Interviewer: A tyrosine sits among acidic residues on one helix of our target, a DUF2018 family protein from Campylobacterales, and a nanobody is modelled against it.

The target sequence is: MSELQYLPLLNVEYFKAFNNTENIEIQNAVKISLMMVKGFREILDELNFDEEKLRTLQFNLDDNYEVVEEIFKTMNESEIKKNLDDLLTQMVKLEMEIGDLILEHRHAS

The starting nanobody is: EVQLVESGGGVVQPGGSLRLSCVASRIIYQPLMVAWYRQTPGNQRDWLATIVRNGRTLYADSVKGRFTVSRDNAKNTVYLQMNSLRPEDTALYYCRDGRDVYWGQGTLVTVSS

Predicted structure:
């Protein structure tokens, strides 16, 4: 099942919600998240389906999720906290979608 | 390598409840996220719910309010509590580690009078 069209973080406009934050930890976490999204797009654009790169990205998403979660749980209620909550949700969905893509590819061959 | 085994399926009347279990084969391995899916014959698997190690839960709109995902770390088990069951919930149910790309055998739920 492909849910890629329903993942807002795959649109670069998604990350504009984090513009102008003064917190360096949030800035770094968002930058890493954006790099992972760009990395995902690059993997999908490759001529051959590269399962190993996709699985590596899944492990990196796990690690980044833990970093963002640690920042999130220390924050007071704010607009930026709500945006981080949504980013955490989107990262989980992206990791699941990567798994679905791998499964679909295995079945098509 | 994580091996997850589904259980708890059965036959239940409309309006009934059932709790499915997803047990990890290795007690020291705890996946970051576990997701539940279901499949009817001739259709793709539908995602239902996900639970993350730190307690975050996600639900598909179709089951929100009726299904609850939870975990018991001591038993290395993830549960799907299904309430207010309907005939359209009849399906083969699967759990999957978010990083794994394997399907188990599933557990069959039949909602029928």

How do they meet?

Designer: Every structure and binding outcome here comes from computation rather than measurement. The tyrosine is target Y65, flanked by D62, E66 and E69. The nanobody's CDR1 and CDR2 loops cover this patch and the hydrophobic target residues V92 and M96, while CDR3 reaches target F59, D100 and L103. Numbering is sequential along each chain, and each mutant is compared with the template, the best design so far.

Interviewer: What comes of L to I at position 32 and N to A at position 54?

Designer: Predicted binding is about the same. In CDR1, I32 keeps target D62 but loses Y65, while A54 in CDR2 rests against target E69, which asparagine only grazes. Neither change is kept.

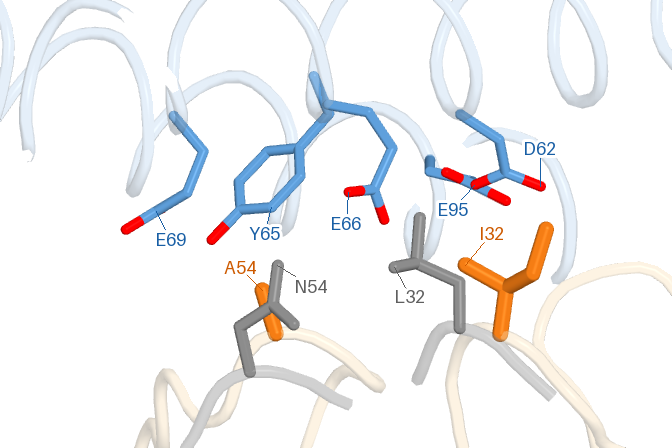
L to I at position 32 and N to A at position 54, with old side chains gray, new ones orange, and target residues including D62, Y65 and E69 blue. These views use one predicted model apiece and draw its polar contacts as dashes; some don't hold up in repeat predictions, and the text doesn't count them.

Interviewer: And R to Q at position 56, with V to P at position 101?

Designer: That is predicted to weaken binding greatly, and no reliable pose emerges. In the template, CDR2's R56 hydrogen-bonds to target Y65 and forms salt bridges with E69 and D85, while CDR3's V101 makes a backbone hydrogen bond to target R106. Glutamine lacks the charge and proline constrains the backbone, so either could be responsible.

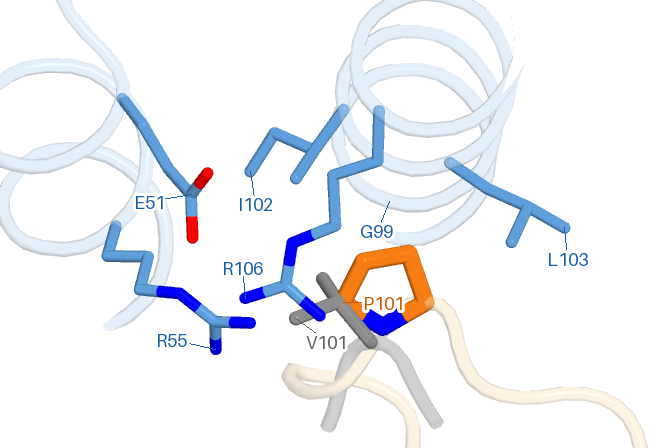
V to P at position 101, near target R55, L103 and R106.

Interviewer: What about L to R at position 32 and R to T at position 56?

Designer: The modelled interface deteriorates. R32 gains salt bridges to target D62 and E66, but T56 gives up those to E69 and D85 and merely brushes T89. The new charge pairs apparently cannot replace what the long side chain at 56 provides.

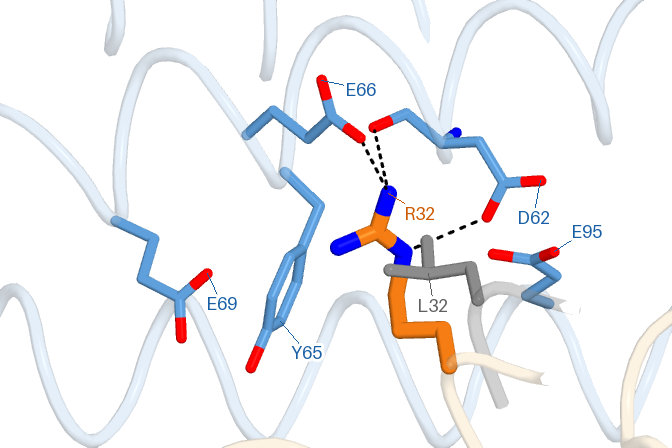
L to R at position 32, near target D62, Y65 and E66.

Interviewer: Take L to F at position 32 and D to Q at position 100.

Designer: This pair is predicted to strengthen binding and becomes the template. The F32 ring keeps target D62 and Y65 and extends to E66. In CDR3, Q100 grazes target L103, where aspartate has no steady contact. Broader packing may help, as may shedding a negative charge near an acidic target.

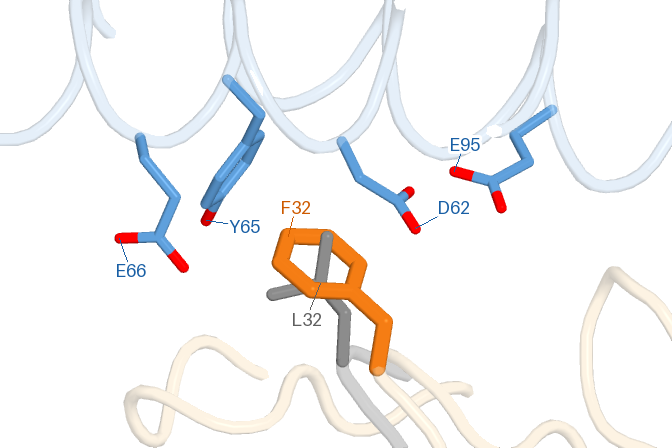
L to F at position 32, near target D62, Y65 and E66.

Interviewer: How about F to G at position 32 and L to F at position 58?

Designer: They are predicted to destabilize the complex severely, leaving its arrangement uncertain. Glycine removes the ring lying against target Y65, and phenylalanine may crowd the spot where CDR2's L58 meets target T89, V92 and K93.

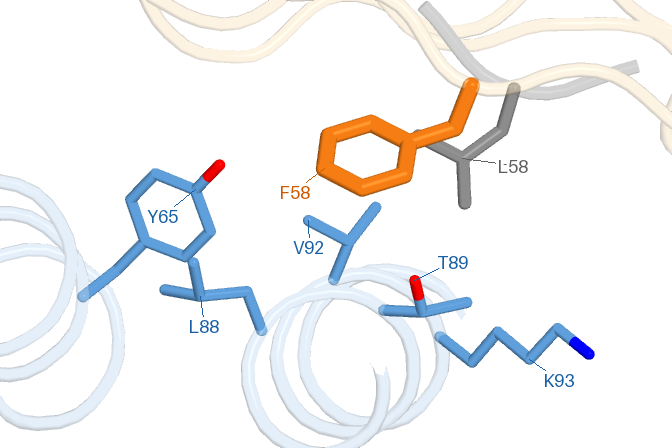
L to F at position 58, near target T89, V92 and K93.

Interviewer: And F to T at position 32, with R to A at position 99?

Designer: Binding is predicted to weaken. T32 hydrogen-bonds to target D62 but no longer covers Y65 or E66. In CDR3, A99 loses arginine's salt bridge to target D62 and its contact with F59. Both replacements seem too short to cover the same surface.

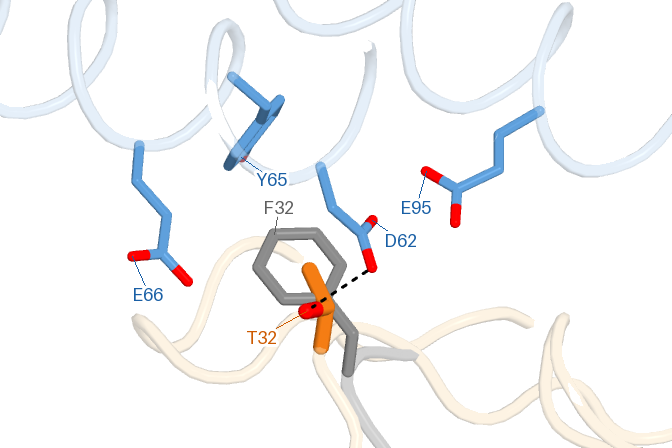
F to T at position 32, near target D62, Y65 and E66.

Interviewer: What follows from T to R at position 50 and R to T at position 99?

Designer: The modelled interface deteriorates sharply, with no dependable pose. CDR2's small T50 lies by target V92, a hydrophobic spot that probably suits a long, charged side chain poorly. Threonine at 99 also cannot form the salt bridge to target D62.

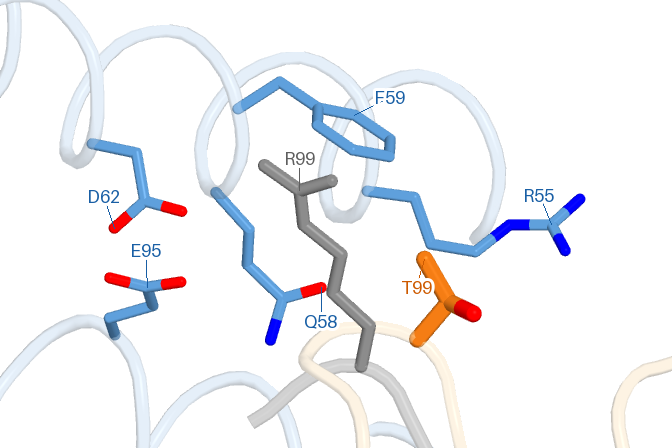
R to T at position 99, near target F59 and D62.

Interviewer: Consider G to S at position 98 and R to Y at position 99.

Designer: Together they are predicted to stabilize the complex, and both enter the template. S98 keeps a backbone hydrogen bond to target Q58 and adds a hydrogen bond to E95. Y99 trades the salt bridge with target D62 for a hydrogen bond and lies against R55, Q58 and F59. Either new side chain could account for the gain.

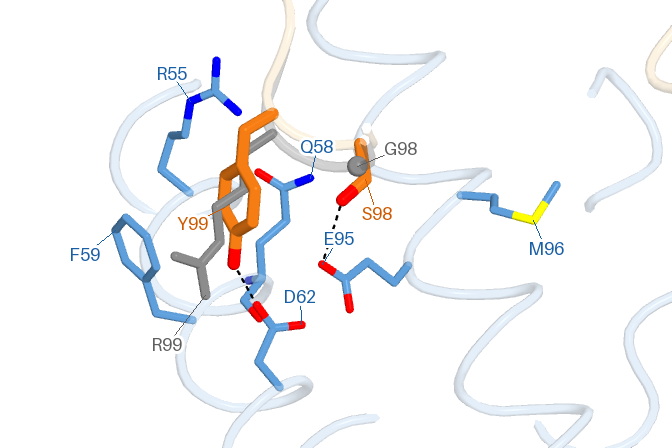
G to S at position 98 and R to Y at position 99, near target Q58, F59, D62 and E95.

Interviewer: What about F to M at position 32 and T to E at position 50?

Designer: This mutant is predicted to weaken binding greatly. M32 retains target D62 and Y65 but loses E66. E50 presses against target V92 and M96, where threonine meets only M96, and burying a charge there is plausibly costly.

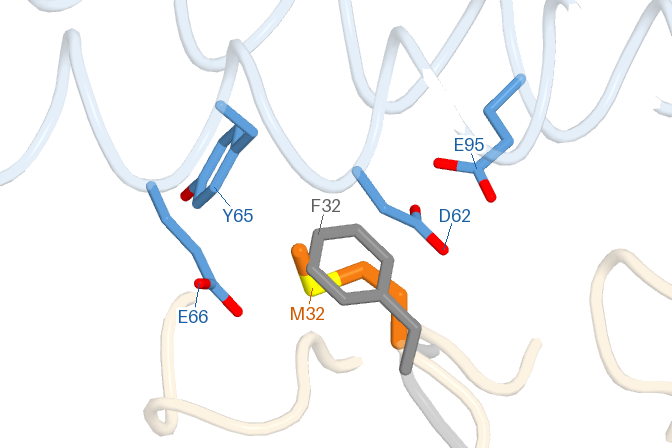
F to M at position 32, near target D62, Y65 and E66.

Interviewer: And R to P at position 56, with V to I at position 101?

Designer: The modelled interface deteriorates badly. P56 loses both salt bridges and the hydrogen bond, scarcely reaching target Y65 and E69. I101 still meets target R106 but lacks valine's backbone hydrogen bond to H107. The heavier losses suggest position 56, though it is not isolated.

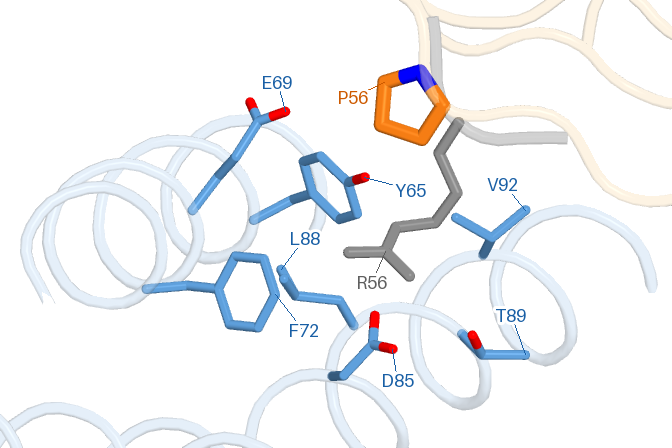
R to P at position 56, near target Y65, E69 and D85.

Interviewer: How do M to T at position 33 and L to M at position 58 fare?

Designer: They are predicted to destabilize the complex greatly. CDR1's M33 nestles against target V92 and E95, which the shorter threonine hardly reaches. M58 exchanges target K93 for Y65, while binder F32 loses Y65 and E66, so the disturbance seems to spread.

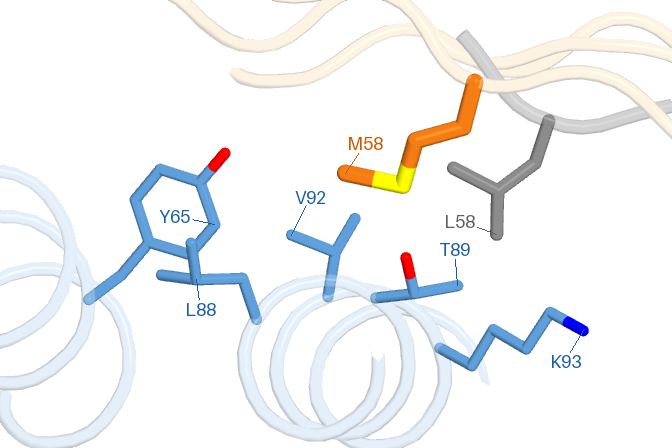
L to M at position 58, near target Y65, T89, V92 and K93.

Interviewer: Take L to V at position 58 and Q to A at position 100.

Designer: The modelled interface improves, making this the template. V58 keeps target T89, V92 and K93, and A100 remains peripheral, so their own contacts explain little. In the framework, W47 gains target L4 and K93, and Y37 settles against target D100. Perhaps smaller side chains let the nanobody sit closer.

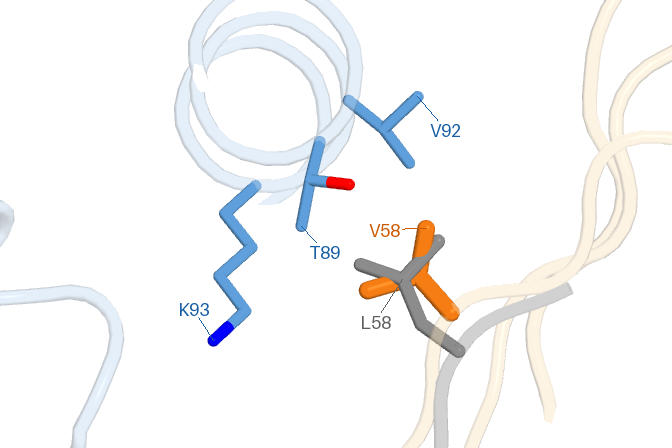
L to V at position 58, near target T89, V92 and K93.

Interviewer: What of Y to N at position 99 and A to T at position 100?

Designer: That is predicted to weaken binding. N99 holds none of tyrosine's contacts, and neighbouring S98 loses its hydrogen bonds to target Q58 and E95. T100 stays as marginal as alanine. A large side chain at 99 may help seat the loop.

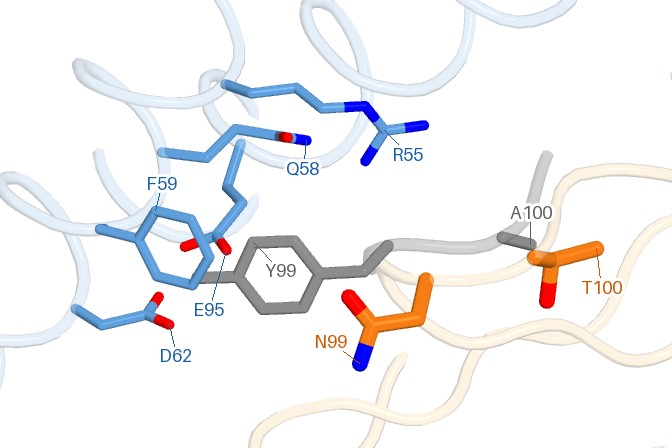
Y to N at position 99 and A to T at position 100, near target Q58, F59 and E95.

Interviewer: And N to D at position 54, with Y to R at position 99?

Designer: Predicted binding holds roughly level, so the template stays. R99 restores the salt bridge to target D62 and keeps F59. D54 moves its hydrogen bond from target E69 to Y65, but puts a negative charge near E69. Arginine looks workable at 99, although opposing effects could be cancelling.

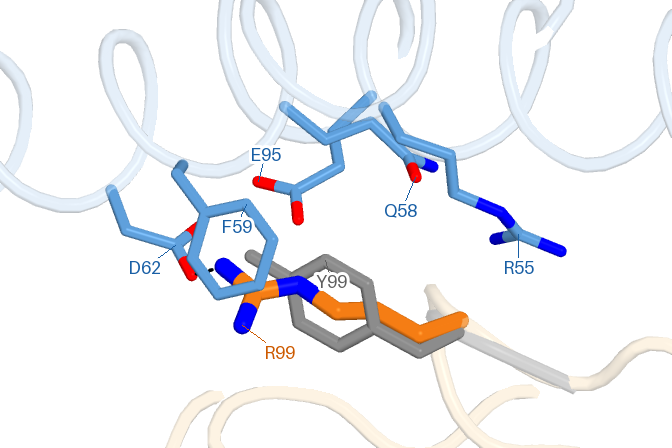
Y to R at position 99, near target R55, F59 and D62.

Interviewer: What about R to M at position 96 and V to Q at position 101?

Designer: The pair is predicted to destabilize the complex. CDR3's R96 forms a salt bridge with target D100 and a hydrogen bond to the backbone of target M96. Methionine keeps only the contact with target L103. Since Q101 still meets target R106, the lost polar bonds are the likelier cause.

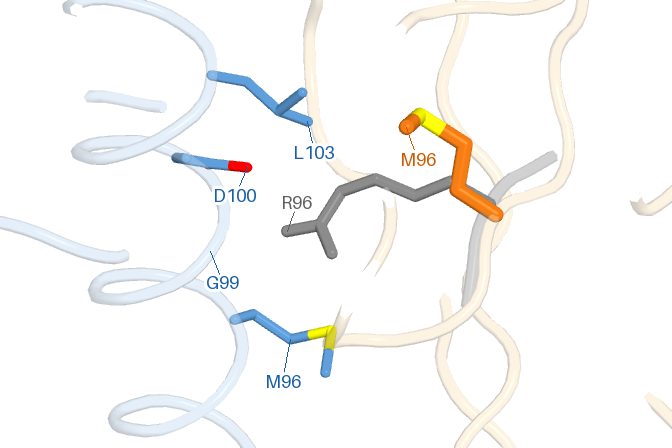
R to M at position 96, near target M96, D100 and L103.

Interviewer: Consider R to L at position 96 and Y to D at position 99.

Designer: Binding is predicted to weaken drastically. L96 loses the salt bridge to target D100, D99 only skims target R55 and F59, and S98 lets go of target E95. The aspartate may also be repelled by target D62.

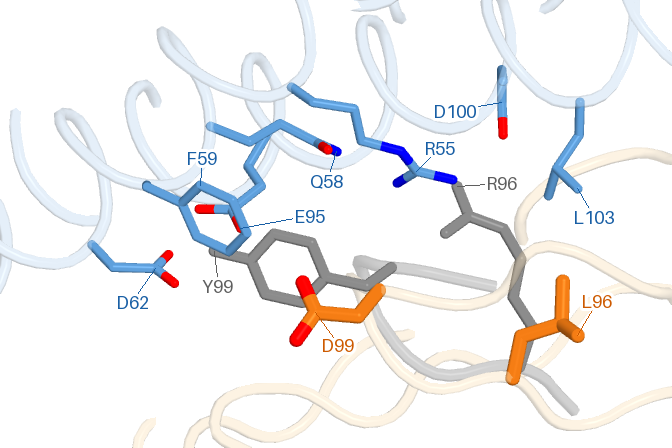
R to L at position 96 and Y to D at position 99, near target F59, D62 and D100.

Interviewer: How about F to W at position 32 and R to K at position 56?

Designer: The modelled interface is about as good, and the template stands. W32 covers the same target residues as phenylalanine and adds a hydrogen bond to D62. K56 loses the salt bridge to target E69 but keeps the one to D85, and hydrogen-bonds to T89 instead of Y65. Retaining a ring and a long, positive side chain seems sufficient.

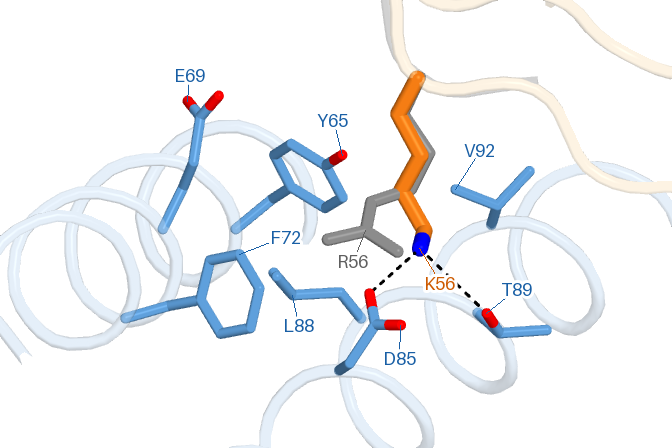
R to K at position 56, near target E69, D85 and T89.

Interviewer: And T to N at position 50, with V to I at position 58?

Designer: The modelled interface deteriorates steeply. N50 loses target M96 and I58 loses target K93, while framework Y37 and W47 shed some packing. These modest losses do not fully explain so large an effect, though a tight fit here might.

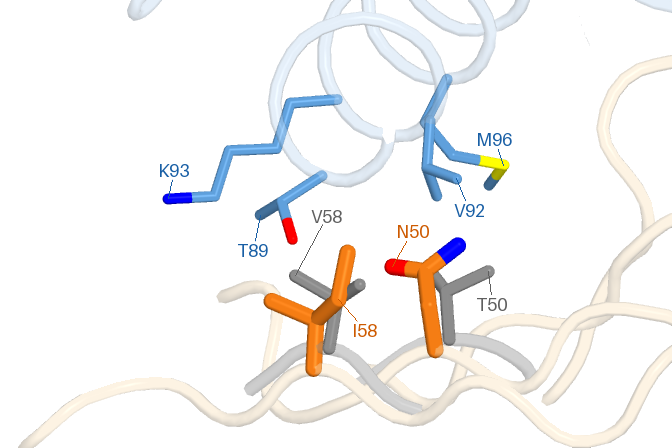
T to N at position 50 and V to I at position 58, near target V92, K93 and M96.

Interviewer: What comes of R to L at position 56 and Y to D at position 99?

Designer: They are predicted to destabilize the complex severely, and no trustworthy pose results. Leucine cannot form salt bridges with target E69 or D85, and aspartate would replace a ring with a negative charge near target D62. Both may contribute.

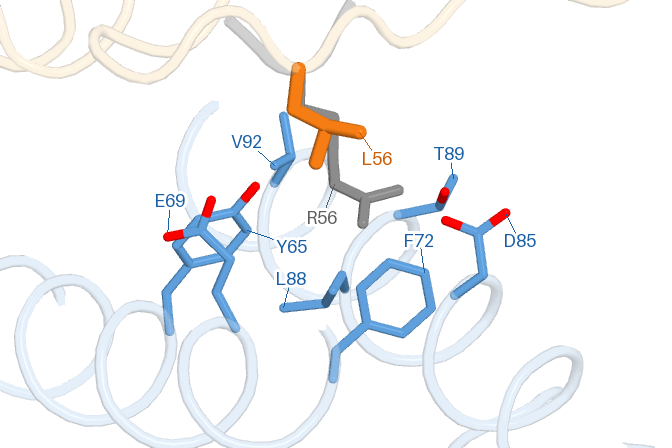
R to L at position 56, near target Y65, E69 and D85.

Interviewer: Which design comes out best overall?

Designer: The template carrying F32, V58, S98, Y99 and A100, changes that together are predicted to strengthen binding greatly over the start. Its interface is confidently modelled, and its sequence is: EVQLVESGGGVVQPGGSLRLSCVASRIIYQPFMVAWYRQTPGNQRDWLATIVRNGRTVYADSVKGRFTVSRDNAKNTVYLQMNSLRPEDTALYYCRDSYAVYWGQGTLVTVSS

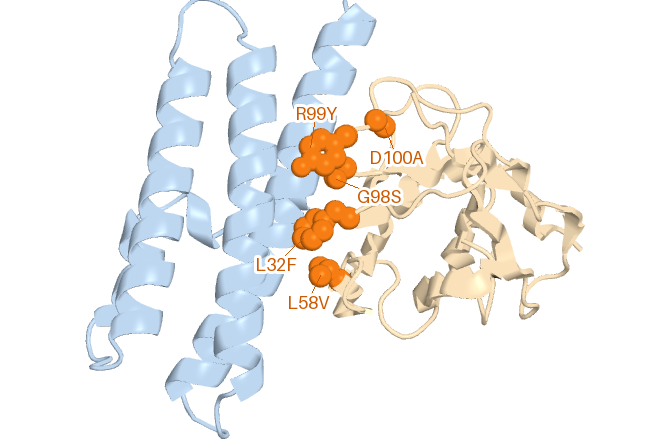
The whole final complex, with the target pale blue, the binder pale orange, and side chains that differ from the start as orange spheres.

Interviewer: So what does this target want from a binder?

Designer: The changes come in pairs, so preferences at single positions are inferences. The predictions favor long, positive side chains facing the acidic residues: arginine or lysine at 56 for target D85, with arginine also reaching E69, and arginine at 96 for target D100. They favor an aromatic ring at 32 across target D62, Y65 and E66, and tyrosine or arginine at 99 against target F59 and D62, with serine at 98 reaching target E95.

Around target V92 and M96, they favor methionine at 33, threonine at 50 and valine at 58, supported by framework W47, while alanine suffices at binder position 100. They disfavor charge or extra bulk at 50, a ring at 58, short side chains at 32, 33 or 99, an acid at 99, and losing the positive charge at 56 or 96.